Binder lessons for an HEPN domain-containing protein from Chloroflexota

The target, the HEPN domain-containing protein: MHLSSDTQGALGLFAEAAQDMATASVELSLGRHFACVDFCNQAAEKAAQAVSLLRFGRRTTYDHDLRALGSQVGAPNDILPEMERLTPFHPEAFYADTPPEEADEVINAEQAGSYVQSARKILRWARSIVLSV
The starting binder, a minibinder of 69 residues: PTLRDVIRGLHGDTAEEQKKILQYIMDFLLGPPGDESAPESYTPEEEQALADGAQILADRLRAERAARQ

Every structure and every binding outcome discussed here comes from computation; nothing was measured at the bench.

Let us begin with the site. On the target, helices supply most of the surface. One part is greasy, with L11, F14, A15, A18, A22, L123 and L131. Beside it stand three positive residues, R120, R124 and R127. The binder meets this surface with helix 2, the loop after it, and helix 3. From helix 2, the binder's L22, M26, L29 and L30 lie against the greasy part, L30 also reaches the arginines, and D27 forms a salt bridge with the target's R127. From helix 3, A54, A58 and L61 sit close to the target, while R62 pairs with its E16. In each trial, substitutions are made on the current lead. What would you expect each one to do?

Trial 1. Does the K19V+L30W variant, with both changes in helix 2, hold on to the target more tightly?
Result: Seemingly not; its grip is predicted to loosen by a large margin, and the starting design stays the current lead. Before the change, K19 packs against the target's L11 and L131 and its side chain hydrogen-bonds to the backbone of V133. L30 packs against R120, L123, R124 and R127, and its backbone hydrogen-bonds to R124. The model finds no trustworthy placement for the variant, so its new contacts cannot be read. Perhaps tryptophan is too bulky for leucine's place, but the pair cannot be separated.

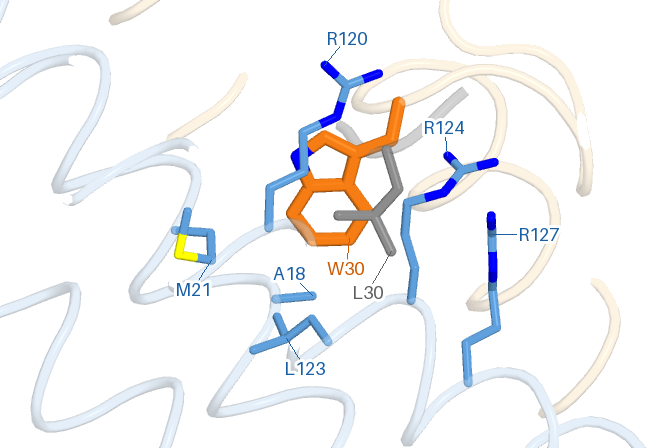
Close-up of L30W, with the old side chain gray, the new one orange and the target's A18, M21, R120, L123, R124 and R127 blue. Here and below, any dashes link polar atoms that lie close in one sampled model; only those that persist from model to model count as bonds in the text.

Trial 2. How does the L30F+R65S variant, changed at the end of helix 2 and in helix 3, fare against the target compared with the current lead?
Result: It is predicted to fare worse, and the lead stays. F30 still packs against the target's R120, L123 and R124 and adds M21, but it gives up R127 and the backbone hydrogen bond to R124. S65 all but loses R65's contact with G9. A likely reason is that the larger, aromatic ring fits less well than leucine, though R65S may share the blame.

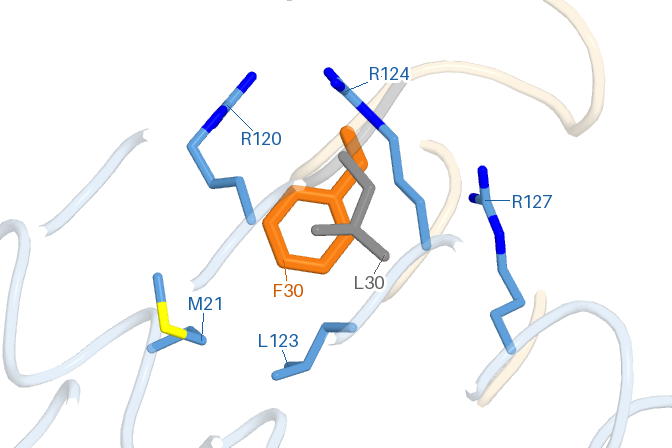
Close-up of L30F, with the target's M21, R120, L123, R124 and R127.

Trial 3. Would L29P+P33D, one change in helix 2 and one in the loop after it, make the binder better?
Result: Probably not; it looks far worse in the predictions, and the lead is unchanged. L29 had packed against the target's A18 and A22, with a backbone hydrogen bond to R120, and P33 against R127. No reliable pose emerges for the variant. Proline tends to disrupt a helix, which may be the trouble at position 29; what aspartate does at 33 cannot be told apart.

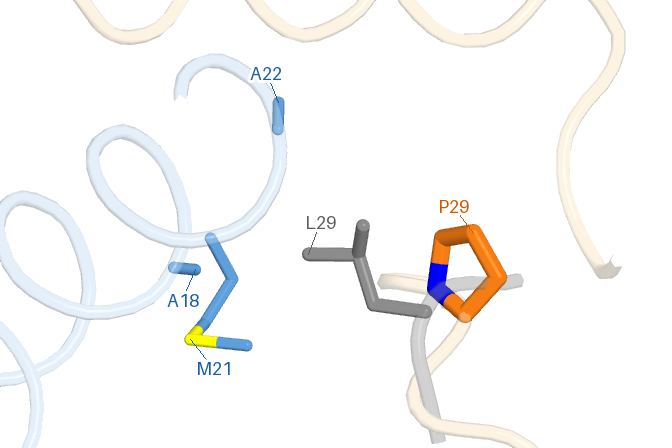
Close-up of L29P, with the target's A18, M21 and A22.

Trial 4. What is the expected effect on binding of D27N, a lone substitution in helix 2?
Result: It is expected to enhance binding, and D27N becomes the current lead. This is a surprise, because D27 had a salt bridge with the target's R127, and N27 makes only faint contact with that residue. Asparagine is about the same size as aspartate but carries no charge. The contacts do not explain the gain, but since the substitution stands alone, the predicted gain belongs to it.

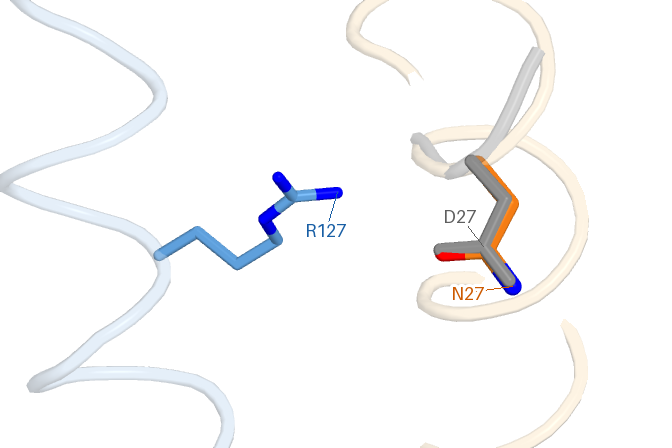
Close-up of D27N, with the target's R127.

Trial 5. Does the L29R+L61I variant, altered in helix 2 and helix 3, hold on to the target more tightly?
Result: Seemingly not; the predicted grip loosens greatly, and the lead stays. R29 keeps the backbone hydrogen bond to the target's R120 and still touches A22, but trades A18 for M21. I61 keeps L11 and G12 and adds Q8. Elsewhere, the binder's E47 loses S25 and A58 loses E16. Since I61 keeps its contacts, the charged arginine on a greasy patch is the likelier culprit, though that is not proven.

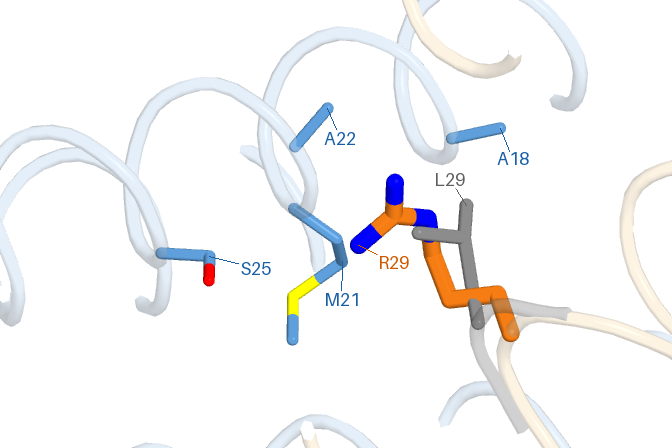
Close-up of L29R, with the target's A18, M21, A22 and S25.

Trial 6. How does the K19W+L30M variant, with both changes in helix 2, compare with the current lead?
Result: It is predicted to fare far worse, and the lead stays. W19 packs against the target's M1, L131 and V133, and its side chain hydrogen-bonds to the backbone of L131, but it leaves L11. M30 keeps most of leucine's contacts, including the backbone hydrogen bond to R124, and loses R127. Contacts are gained elsewhere too, so the list does not account for so large a drop.

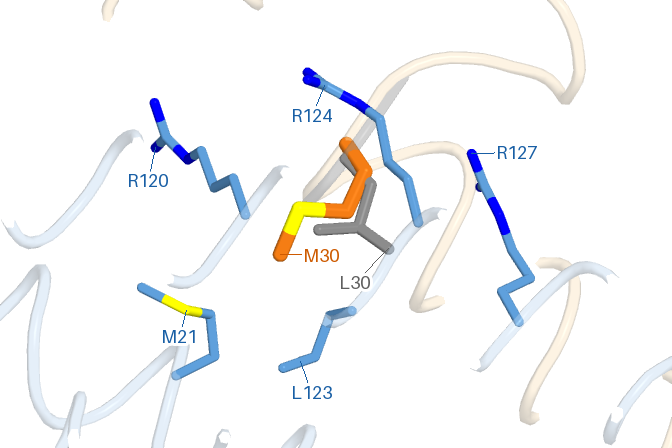
Close-up of L30M, with the target's M21, R120, L123, R124 and R127.

Trial 7. Would A54E+L61W, both in helix 3, make the binder better?
Result: Probably not; it looks far worse by prediction, and the lead stays. A54 had packed against the target's A18 and Q19. E54 keeps Q19, and its side chain hydrogen-bonds to that residue's backbone, but it loses A18. W61 keeps L11 and G12 and adds A15. Meanwhile the binder's A58 loses A15, E47 loses S25 and Q55 loses Q19. Both new side chains are much larger than the old, which may push the helix out of its close fit.

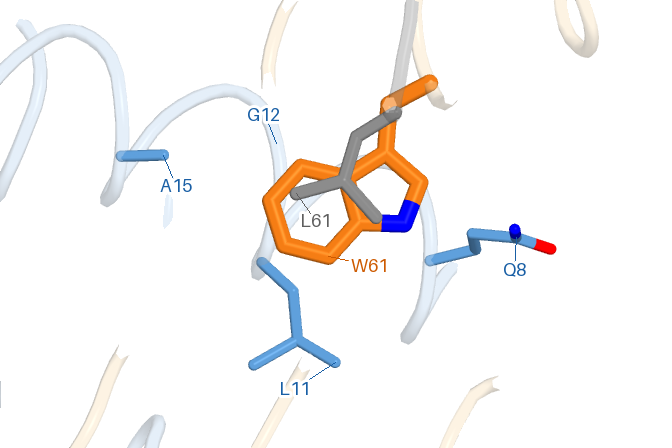
Close-up of L61W, with the target's Q8, L11, G12 and A15.

Trial 8. In short, what is the expected effect on binding of L30R+R62W, in helix 2 and helix 3?
Result: It is expected to diminish binding severely, and the lead stays. L30 had sat among the target's R120, R124 and R127, and R62 had a salt bridge with E16. The variant has no dependable pose. Placing a positive side chain among three arginines invites repulsion, and tryptophan cannot replace the salt bridge; either could contribute.

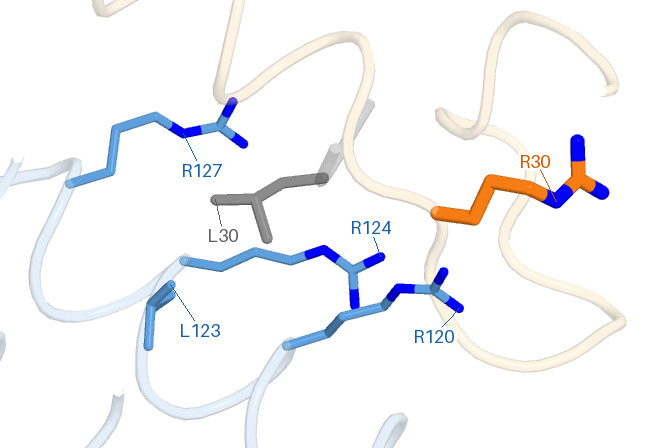
Close-up of L30R, the variant laid onto the earlier design's pose, with the target's R120, L123, R124 and R127.

Trial 9. Does the A15P+Y42L variant, changed near the start of helix 2 and in the loop before helix 3, hold on to the target more tightly?
Result: Seemingly yes; the predicted grip improves, and the lead now carries D27N, A15P and Y42L. Yet A15 had only faint contact with the target's L11, and P15 has no lasting contact. Neither Y42 nor L42 shows one either. The contacts give no reason. Proline is often tolerated in the first turn of a helix, so the benefit may lie within the binder, but which substitution brings it is unknown.

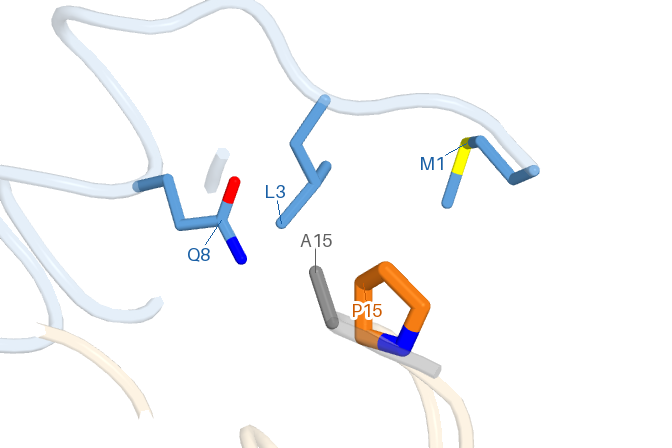
Close-up of A15P, with the target's M1, L3 and Q8.

Trial 10. How does the L22V+Q23N variant, two neighbors in helix 2, fare against the current lead?
Result: It is predicted to fare worse, and the lead stays. L22 had packed against the target's F14, A15 and L131; V22 holds L131, gains L11 and loses the other two. N23 keeps Q23's contact with L131. Valine is shorter than leucine, which probably leaves the greasy patch less well filled, although Q23N could also matter.

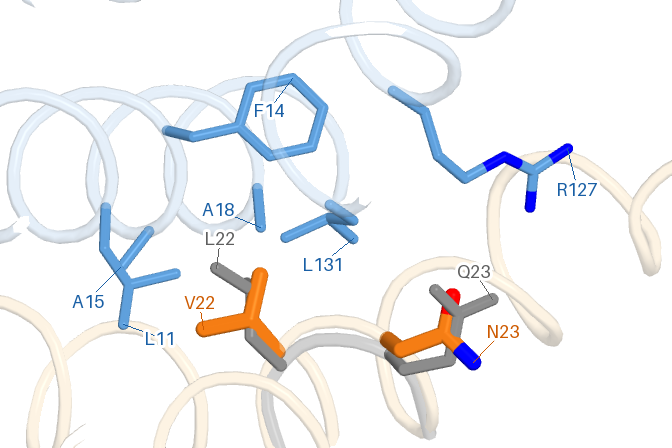
Close-up of L22V and Q23N, with the target's L11, F14, A15, A18, R127 and L131.

Trial 11. Would L30V+A54I, in helix 2 and helix 3, make the binder better?
Result: Probably not; it looks far worse by prediction, and the lead stays. V30 keeps the target's R120 and R124 and the backbone hydrogen bond to R124, but loses L123 and R127. I54 touches the same A18 and Q19 as A54. Elsewhere, K19 loses its hydrogen bond to the backbone of V133, L22 loses F14 and M26 loses A18. The smaller valine may fill the site poorly, and the larger I54 may crowd it.

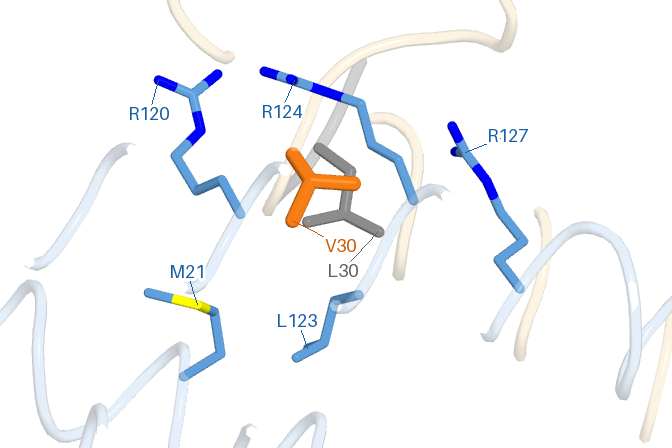
Close-up of L30V, with the target's M21, R120, L123, R124 and R127.

Trial 12. What is the expected effect on binding of P15M+L50M, near the start of helix 2 and in helix 3?
Result: It is expected to diminish binding markedly, and the lead stays. M15 actually gains contacts with the target's T7 and L11, where P15 had none, while position 50 stays at the edge of A22 either way. The added contacts come with a worse prediction, and nothing in the list says why.

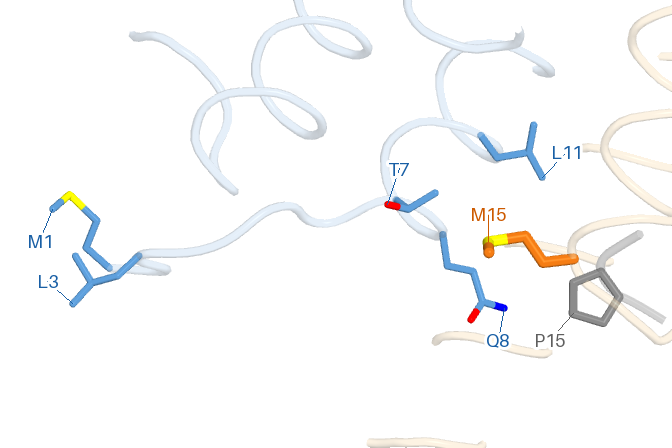
Close-up of P15M, with the target's M1, L3, T7, Q8 and L11.

Trial 13. Does the S37I+R62K variant, changed in the loop and in helix 3, hold on to the target more tightly?
Result: Seemingly not; its predicted grip stays similar, and the lead is kept. Position 37 has only slight contact with the target's R124 before and after. K62 keeps the positive charge but loses R62's salt bridge with E16. That bridge may therefore count for little, unless S37I offsets its loss.

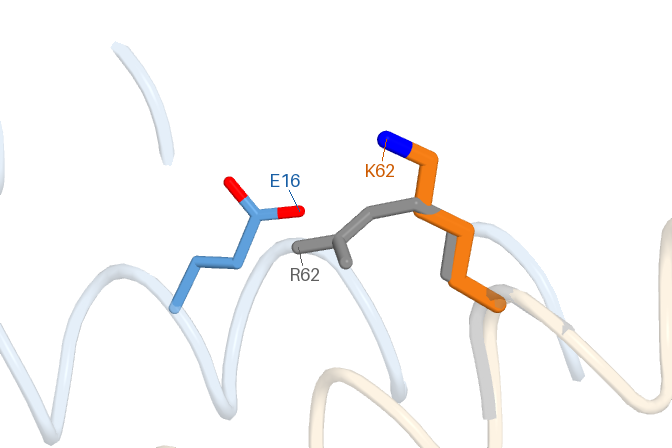
Close-up of R62K, with the target's E16.

Trial 14. How does the S41A+I56A variant, in the loop and in helix 3, compare with the current lead?
Result: It is predicted to fare better, and both substitutions join the lead. S41 had no lasting contact; A41 packs against the target's L28 and S29. Position 56 touches nothing before or after. The whole pose shifts: the binder's R4 gains a backbone hydrogen bond to Q19 and I7 packs against A15 and Q19, while K19, L22 and E47 each lose a contact. Small, nonpolar alanine may suit the spot beside L28, but the two substitutions are not separated.

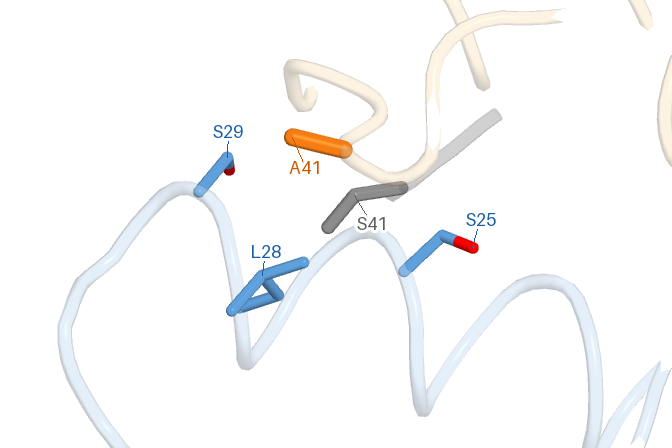
Close-up of S41A, the old binder laid onto the new pose, with the target's S25, L28 and S29.

Trial 15. Would Q23F+E40D, in helix 2 and the loop, make the binder better?
Result: Probably not; it looks worse by prediction, and the lead stays. F23 keeps the target's L131 and adds R127 and V133. E40 had packed against G113, V116 and Q117, with a hydrogen bond to Q117 and a backbone one to S25; D40 keeps none of these. The pose shifts again, and R4 and I7 lose their recent gains. Aspartate has the same charge but is shorter, so reach is a plausible reason.

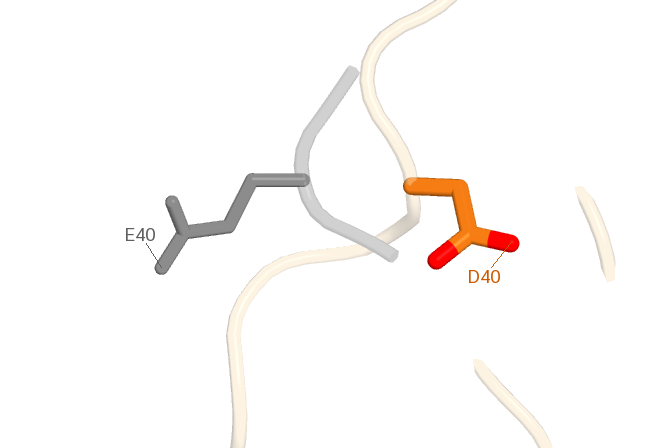
Close-up of E40D, the old binder laid onto the new pose, with no target residue close enough to be drawn.

Trial 16. What is the expected effect on binding of E36Q, a lone substitution in the loop?
Result: It is expected to have no real effect, and the lead stays. Both E36 and Q36 pack against the target's R124. The sizes are nearly equal and only the charge goes, so a negative charge here seems to add little.

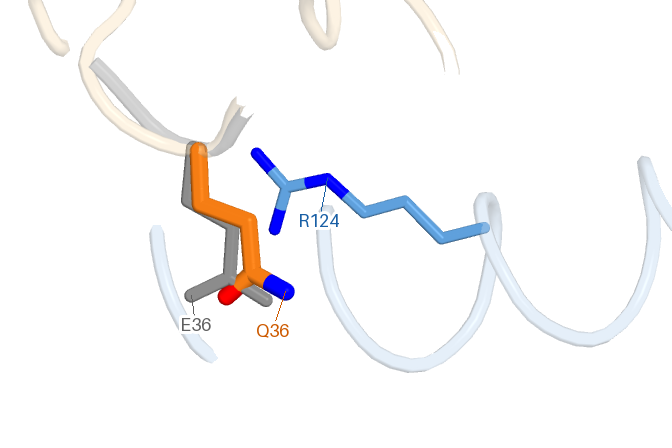
Close-up of E36Q, with the target's R124.

The overall best is therefore the lead from trial 14, carrying D27N, A15P, Y42L, S41A and I56A, and it is predicted to be far better than the start: PTLRDVIRGLHGDTPEEQKKILQYIMNFLLGPPGDESAPEALTPEEEQALADGAQALADRLRAERAARQ

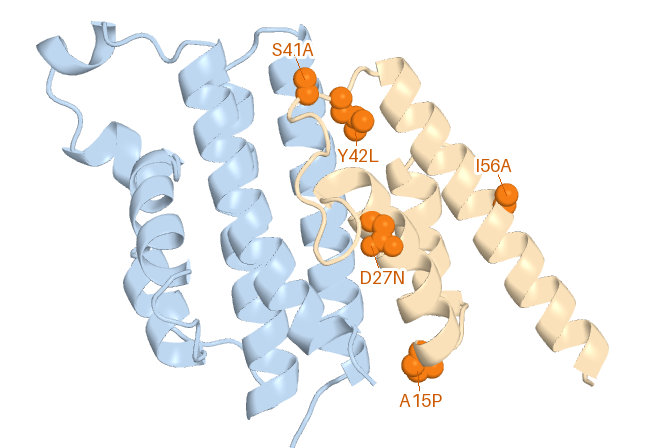
The whole final complex, with the target pale blue, the binder pale orange and the side chains that differ from the start as orange spheres.

What does this target want from a binder? The predictions favor a greasy ridge on helix 2. L22, M26, L29 and L30 cover the target's F14 side, A18, A22 and L123, and L30 also lies along the arginines. Position 30 is the clearest lesson: tryptophan, phenylalanine, methionine, arginine and valine all come out worse, though each arrived with a partner. Leucine is the safe choice there, and also at 29, where proline and arginine do badly. M26 was never varied.

Near the target's R127, the uncharged N27 is favored over aspartate, and in the final model it hydrogen-bonds to that arginine. So a salt bridge is not automatically an advantage: charge at 36 also seems dispensable, and the one at 62 may be. In the loop, the predictions favor keeping E40, whose length seems to matter, alongside small A41 and greasy L42, which in the final model packs against A22, S25 and V26. On helix 3, it looks wise to keep A54 small and L61 as leucine, though those trials were all paired. Proline at 15 is favored over methionine, with the same caution.

What to avoid, then, is extra bulk or positive charge where leucine already fits, and judging a substitution by its number of contacts alone.